A lysine on a surface loop of the UPF0173 metal-dependent hydrolase MBMB1_1238, from Archaea, stood out as the lone positively charged residue in an otherwise acidic site. The rest of the site consisted of polar loops around a small, largely hydrophobic patch of strands. The binder was an 84-residue helical minibinder.

Target sequence: MKIQWLGHSAFYISTDNQNLVIDPFMRENPSCPIDPEDLEVDVICVTHGHKDHFGDTIELAQKNKALVVCNHEHSLYLTQLGIETMGMNMGGTITIGDAKITMVNSIHSPDMDFLDTPCSGGSSCGFILQLDNGRKIYHAGDTGIFGDMKTVIKDIYQPDIALLPIGDRYTMGIHEASIAAQWLEPEVVIPMHYNTFPPIEQDAQQFKELVEKSTDTKVAVLKPGETYQE

Starting binder: HATNRQILAAADWLEAVFAGNDVSPEARRRFAALAESFIRDPAFSDKQKARIRQILAESRKPNDQNFRFAVRMLERVLRKKAAE

Folding the sequences together gives this model.
Amino acid sequence: MKIQWLGHSAFYISTDNQNLVIDPFMRENPSCPIDPEDLEVDVICVTHGHKDHFGDTIELAQKNKALVVCNHEHSLYLTQLGIETMGMNMGGTITIGDAKITMVNSIHSPDMDFLDTPCSGGSSCGFILQLDNGRKIYHAGDTGIFGDMKTVIKDIYQPDIALLPIGDRYTMGIHEASIAAQWLEPEVVIPMHYNTFPPIEQDAQQFKELVEKSTDTKVAVLKPGETYQE
Amino acid sequence: HATNRQILAAADWLEAVFAGNDVSPEARRRFAALAESFIRDPAFSDKQKARIRQILAESRKPNDQNFRFAVRMLERVLRKKAAE
């Protein structure tokens, strides 16, 4: 299993059998080194309808005939465009190929802003991805810190790898994300959603030092385009 | 031994099943028979056969989206095979 950070909150996760992308903000992402035309994608997961997450979902889905896993409201919209969807909601679990996908809560504003007129897009979410090797990846989406990271995400799902926003202002900053890492106790944290734009500049080495000083968790600070291999 | 022409004809049928949203019991039975025929075919490698077995299992999950995903995945496997 390979986990490639495409910058911001975009991750390309590949196994021998299938390719999954989460929050594929690529063309307009100044950090993304990969053209969406160069991705082979089977499954697309979308945490919420902001442009910097929803991104190039429609282009990728149409080019690849990919299945989009998203909340119910996004699935209704995308189905009108002829896109294959599997709509779900927080607390639910589906299986697609080798992936078992659980939608979990996040605390963020949820409206779709990728349209000319912003509209309701249901709730924002995160995902727990369990792959054929038994590893569990938590993609938090955009979120503030919240107690259910400890009582639900840790205690029920026990992710091995956590992808956490650290950009501050719109999400957790370094301080809150370090506490989330202490609660989650994953083997690895990969920080995301930082340094894409000036308002979310962060020192990821400061985050790494803070987490590793207080836990057994390793922080993998990737450059955009880099792969964490499992 | 399936020929490249036979493999591409199967891929074209799978494409039509997907495009037509055909999730009928007949489409499902024909899909399974097709997948099983390739699993037994010496032209496919052990790795390719293992992949097709996984796709067949996917098609038997309860949701129509799982079947449609399996149809798309088998089409992709067959078109890649024919391009070898």

None of these binders was made or assayed, so every structure and binding effect is a prediction. Each mutant was compared with the baseline, the best design up to that point. Residues belong to the binder unless marked as the target's.

Set against the starting baseline, R72→E was predicted to bind far worse. On helix 4, R72 had hydrogen-bonded to the backbone of target N64 and rested against target K65. The mutant could not be placed reliably on the target. Glutamate cannot donate a hydrogen bond to a backbone carbonyl, and the surrounding acids may have outweighed any attraction to the lysine.

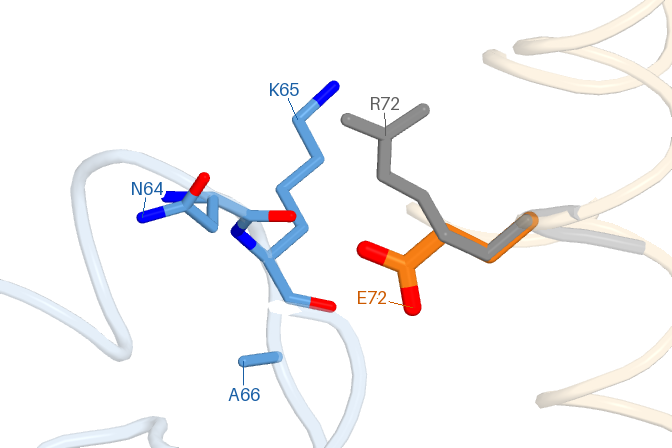
R72→E overlaid on the baseline pose near target N64 and K65, with the old side chain gray, the new one orange and target residues blue. Dashes in these pictures mark polar contacts in a single prediction; the description keeps to bonds found in a majority of the models.

The bottom line on R76→A was much poorer predicted binding. R76, a turn further along helix 4, had formed a salt bridge with target D42 and a hydrogen bond to the backbone of target N64. Alanine has neither the charge nor the reach for these contacts, which probably explains why no dependable binding mode emerged.

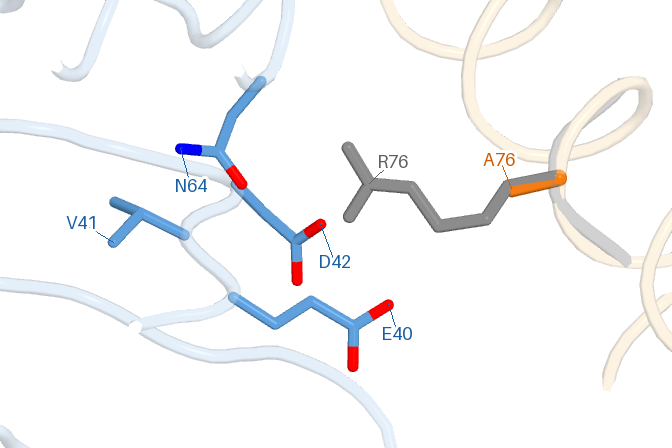
R76→A overlaid on the baseline pose, with target E40, D42 and N64.

The sequence containing R76→D/K80→R bound far more loosely in the model. The original helix 4 residues had paired with target D42 and E40, respectively, and the mutant's position on the target was uncertain. Arginine preserved the charge at 80, so an aspartate facing target D42 was the likelier cause, although the edits were not separated.

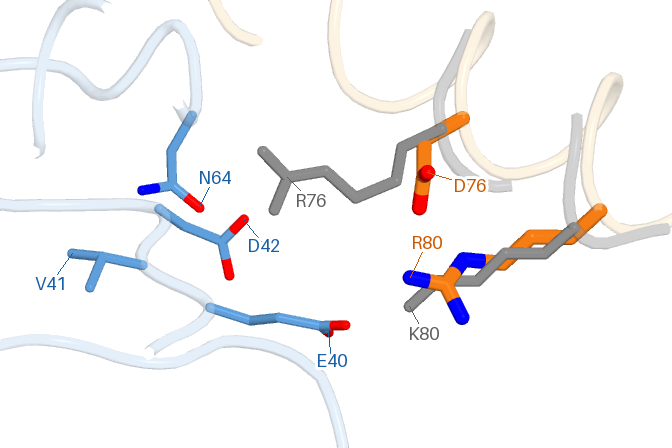
R76→D/K80→R beside target E40, D42 and N64.

Compared with the baseline, R51→H showed superior predicted binding and was carried forward. On helix 3, histidine did what arginine had done, lying against target N17 and hydrogen-bonding to its backbone. Nearby, K47 gained contact with target D16. The compact ring may have let this part of the helix settle better, though the contacts at 51 did not themselves explain the gain.

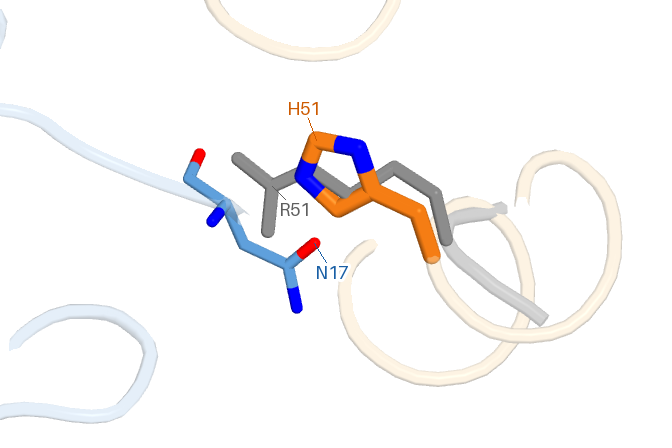
R51→H beside target N17.

For K61→L/Q65→T, predicted binding was essentially unaffected, and the baseline stayed. Loop residue K61 had been hydrogen-bonded to target T95 in this baseline, whereas leucine found no lasting partner. On helix 4, threonine kept glutamine's contact with target M86 and added target L67. Elsewhere Q54 met target D98, and F18 left target E84. The gains and losses may have cancelled.

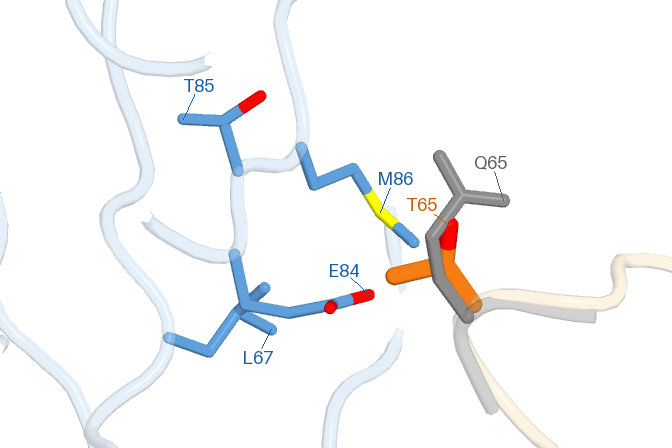
Q65→T with target L67, E84, T85 and M86.

The mutant carrying E58→D/R68→A was computed to bind much more loosely. Aspartate, one methylene shorter than glutamate, still touched target G97 from helix 3 but no longer hydrogen-bonded to its backbone. On helix 4, alanine only grazed target E84, where R68 had made a salt bridge. Neighbors shifted too: K61 and F69 moved onto target G97, while K47 lost target D16 and Q54 lost its hydrogen bond to target N17. Either shortened side chain could have been responsible.

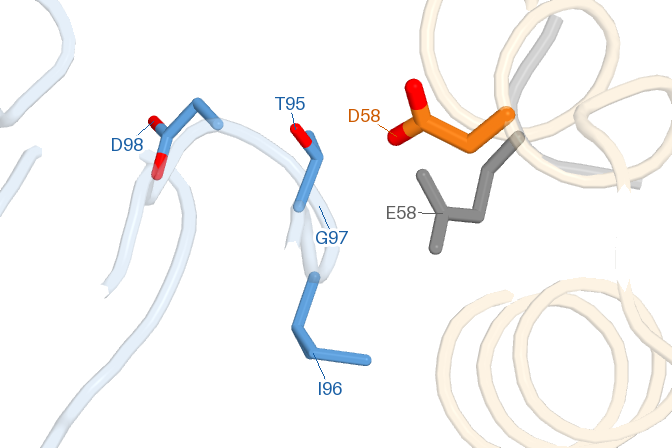
E58→D near target T95, I96, G97 and D98.

Against the baseline, A19→D/N66→H came out ahead in predicted binding, and both edits were kept. A19 on helix 1 had made no lasting contact, but aspartate formed a salt bridge with target K65, which E15 already engaged. On helix 4, position 66 traded a hydrogen bond to the backbone of target T95 for packing against target M86, and K61 switched from the side chain of target T95 to its backbone. The new charge pair and the new packing were both plausible contributors.

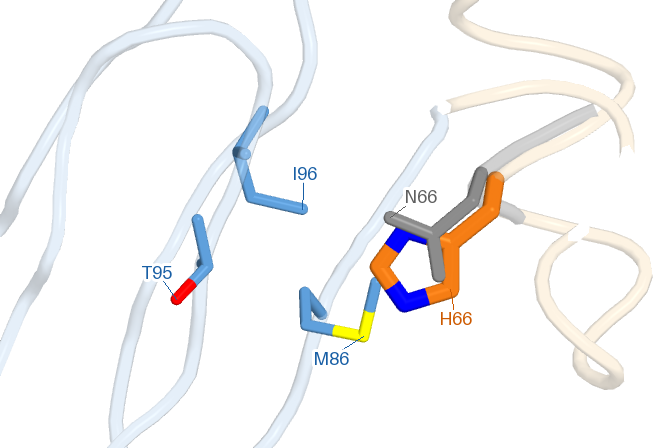
N66→H with target M86, T95 and I96.

The verdict on H51→Y was much poorer modelled binding. In this baseline histidine simply rested against target N17. Tyrosine kept that contact and added a hydrogen bond to target Q18, so the contacts did not explain the drop. Since histidine outperformed both arginine and tyrosine, the position may suit a side chain of modest length.

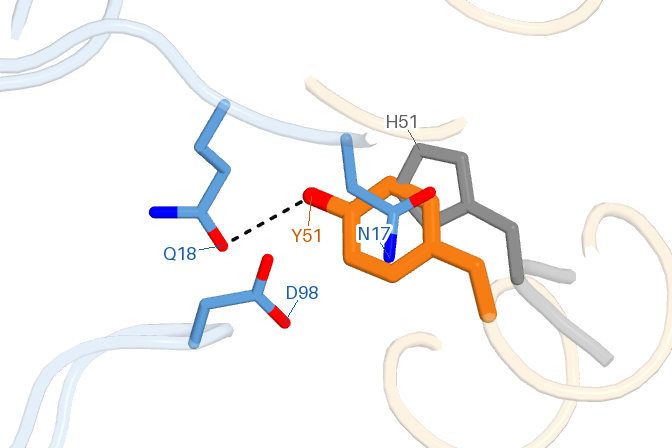
H51→Y among target N17, Q18 and D98.

The sequence with D19→E was predicted to bind about as tightly as the baseline, so aspartate remained. Both acids formed the salt bridge with target K65. A flexible lysine can presumably accommodate either length, making charge the more relevant property here.

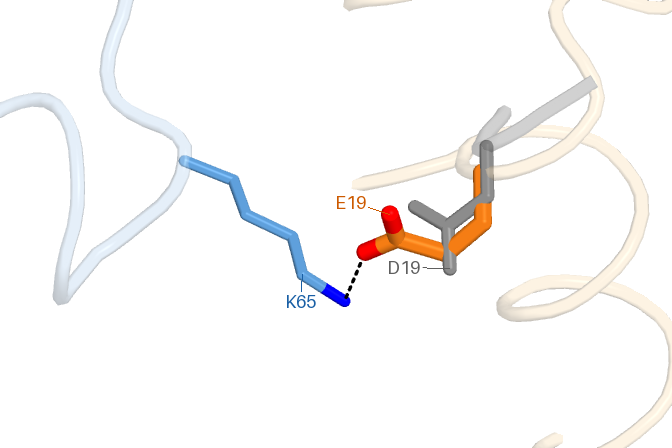
D19→E opposite target K65.

Next to the baseline, F18→V had inferior predicted binding. The phenylalanine on helix 1 had lain against target K65 and E84, whereas valine merely brushed the lysine. Charged residues have hydrocarbon stems that a broad ring can cover, and valine was probably too short to do so.

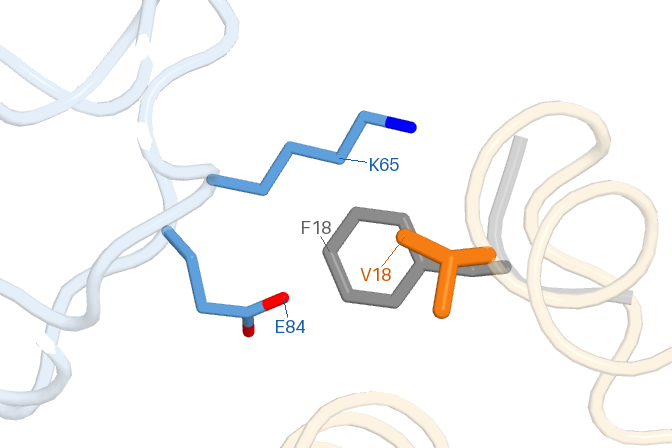
F18→V with target K65 and E84.

The result for R68→M/R72→W was far poorer predicted binding, with no trustworthy placement of the binder. The edits removed the arginines that had formed the salt bridge to target E84 and the hydrogen bond to the backbone of target N64. Hydrophobic bulk apparently could not stand in for these polar contacts on helix 4, though each edit's share was unknown.

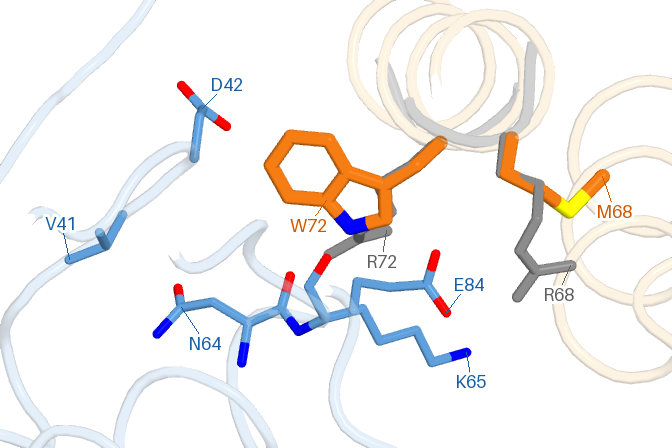
R68→M/R72→W overlaid on the baseline pose, with target D42, N64, K65 and E84.

With F18→D/Q65→H, the binder held the target much more loosely in the model. Aspartate exchanged the ring's packing for a salt bridge with target K65, but E15 lost its own bridge to that lysine. Histidine touched target M86 and hydrogen-bonded to target E84, where glutamine had only skimmed target T85 and M86. R72 also gained a bridge to target E84, while K61 let go of the backbone of target T95. One reading was that another acid only competed for the lysine at the cost of the ring, but the histidine could also have contributed.

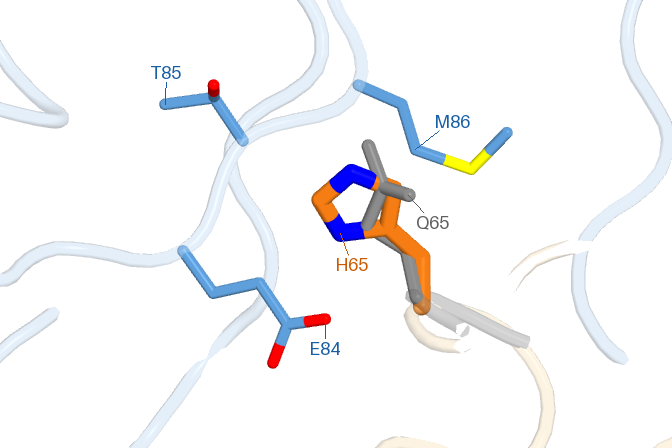
Q65→H beside target E84, T85 and M86.

Set against the baseline, H66→G/M73→N was far inferior in computed binding and had no well-defined docked position. H66 had leaned on target M86, and M73 on target D42. Both edits removed packing surface and introduced residues that favor helices less, so helix 4 itself may have been weakened.

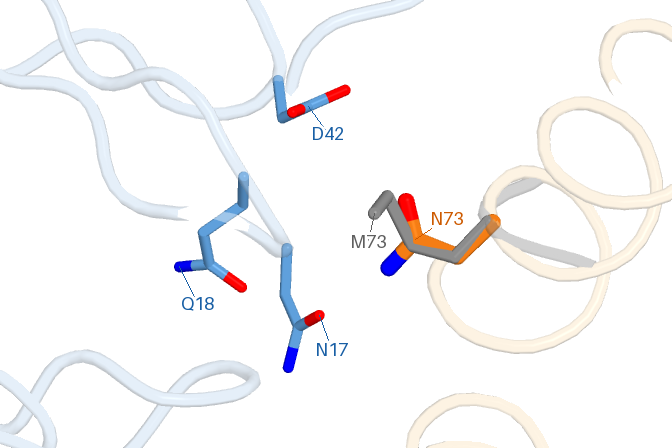
M73→N overlaid on the baseline pose, with target N17, Q18 and D42.

The bottom line on Q54→Y/Q65→L was poorer predicted binding. Both glutamines had made only glancing contact. From helix 3, tyrosine spread over target N17, G97 and D98, hydrogen-bonding to target Q18 and the backbone of target D98, while leucine met target L67 and M86. H51 and H66 gained contacts as well, but F18 lost target E84 and K47 lost its packing and salt bridge with target D16. The added bulk may have nudged the binder away from those established partners.

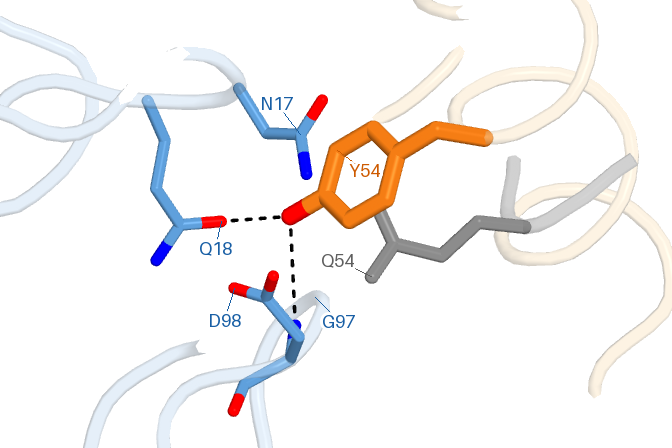
Q54→Y among target N17, Q18, G97 and D98.

The sequence containing Q65→M alone was expected to bind more loosely. Methionine lay against target L67, E84 and M86, a fuller contact than glutamine's. However, H66 lost its hold on target M86, and K61 its hydrogen bond to the backbone of target T95. A long hydrophobic side chain here seemed to displace its neighbors.

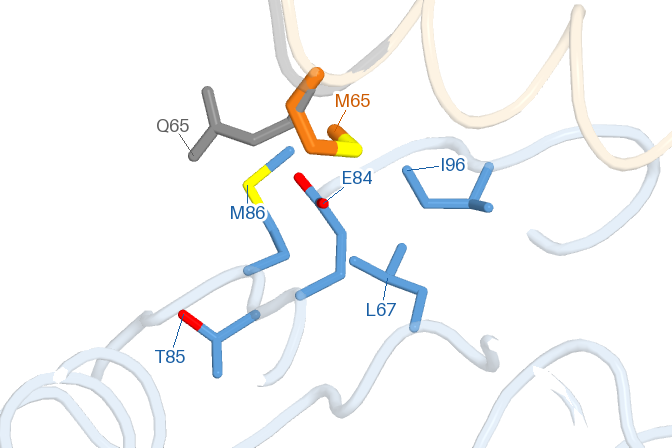
Q65→M with target L67, E84, T85, M86 and I96.

Compared with the baseline, N21→R/N63→E had superior predicted binding and took its place. Neither loop asparagine had engaged the target consistently. Arginine formed a salt bridge with target E84 and a hydrogen bond to the backbone of target G82, while glutamate only grazed target M86. The contacts pointed to arginine, whose long, charged side chain suits both an acid and a carbonyl, but no mutant isolated it.

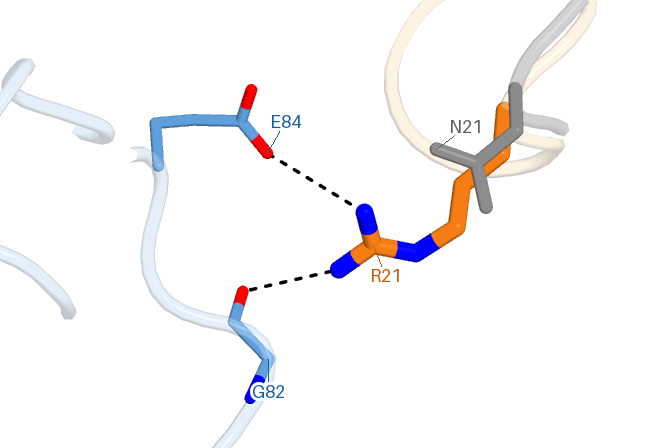
N21→R beside target G82 and E84.

For Q65→Y/R72→Y, the prediction was much poorer binding, with no settled arrangement of the complex. In this baseline Q65 had hydrogen-bonded to the backbone of target T85 and touched target M86, and R72 still engaged target N64 and K65. Rigid rings probably could not reproduce those backbone hydrogen bonds, and either edit could have hurt.

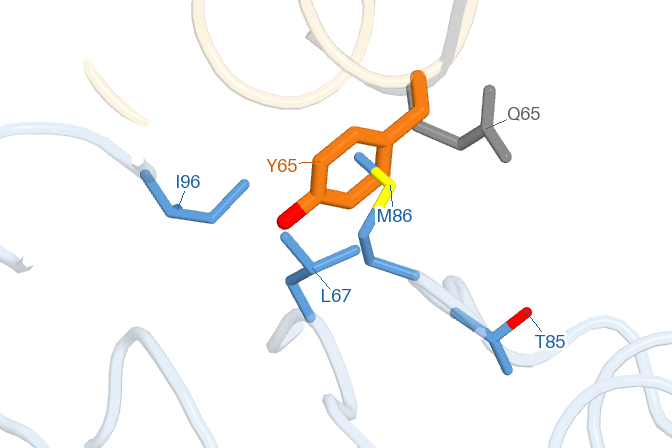
Q65→Y overlaid on the baseline pose, with target L67, T85, M86 and I96.

The E58→D/R72→M mutant bound far more loosely in the model and could not be positioned with confidence. The original side chains had hydrogen-bonded to the target backbone at G97 and N64, respectively. Methionine resembles arginine's stem but lacks its hydrogen-bonding tip. The earlier mutant with D58 had still docked, whereas none lacking R72 did so reliably, which suggested that losing the arginine mattered more.

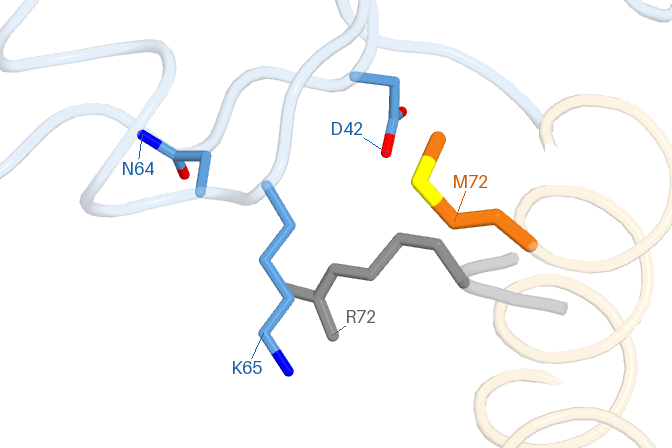
R72→M near target D42, N64 and K65.

The best design overall carried A19→D/N21→R/R51→H/N63→E/N66→H. It was predicted to bind far better than the start, through a confidently modelled interface.

Final binder: HATNRQILAAADWLEAVFDGRDVSPEARRRFAALAESFIRDPAFSDKQKAHIRQILAESRKPEDQHFRFAVRMLERVLRKKAAE

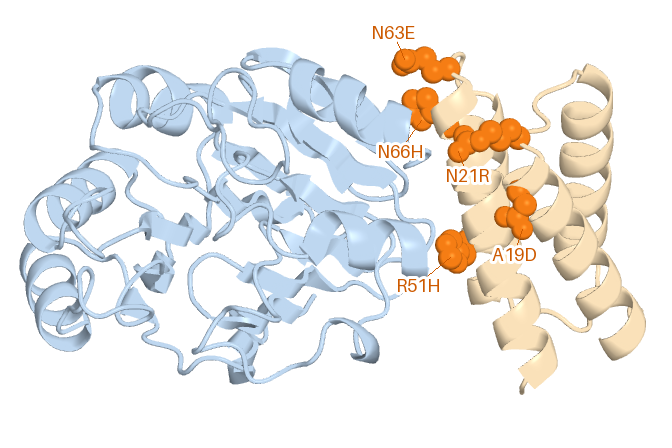
The final complex, with the target pale blue, the binder pale orange and side chains that differ from the start shown as orange spheres.

The predictions favored a binder centered on helix 4, with long, positively charged side chains: R72 at the backbone of target N64, R76 at target D42, R68 at target E84 and K80 at target E40. The evidence was firmest for R72 and R76, each edited alone. Among these residues, F69, which was never varied, covered target V43, L67 and I96, with M73 and H66 packing nearby. Around target K65, the models preferred a broad ring at 18 and acids at 15 and 19, with either acid serving at 19. At the edges, the favored design had a compact histidine at 51, an arginine at 21, and polar side chains at 58, 61 and 65 long enough to reach the target backbone. The predictions argued against replacing the helix 4 arginines with acidic, small or hydrophobic residues, against shrinking F18, and against bulkier or more hydrophobic side chains at 51, 65 and possibly 54, even when these added contacts.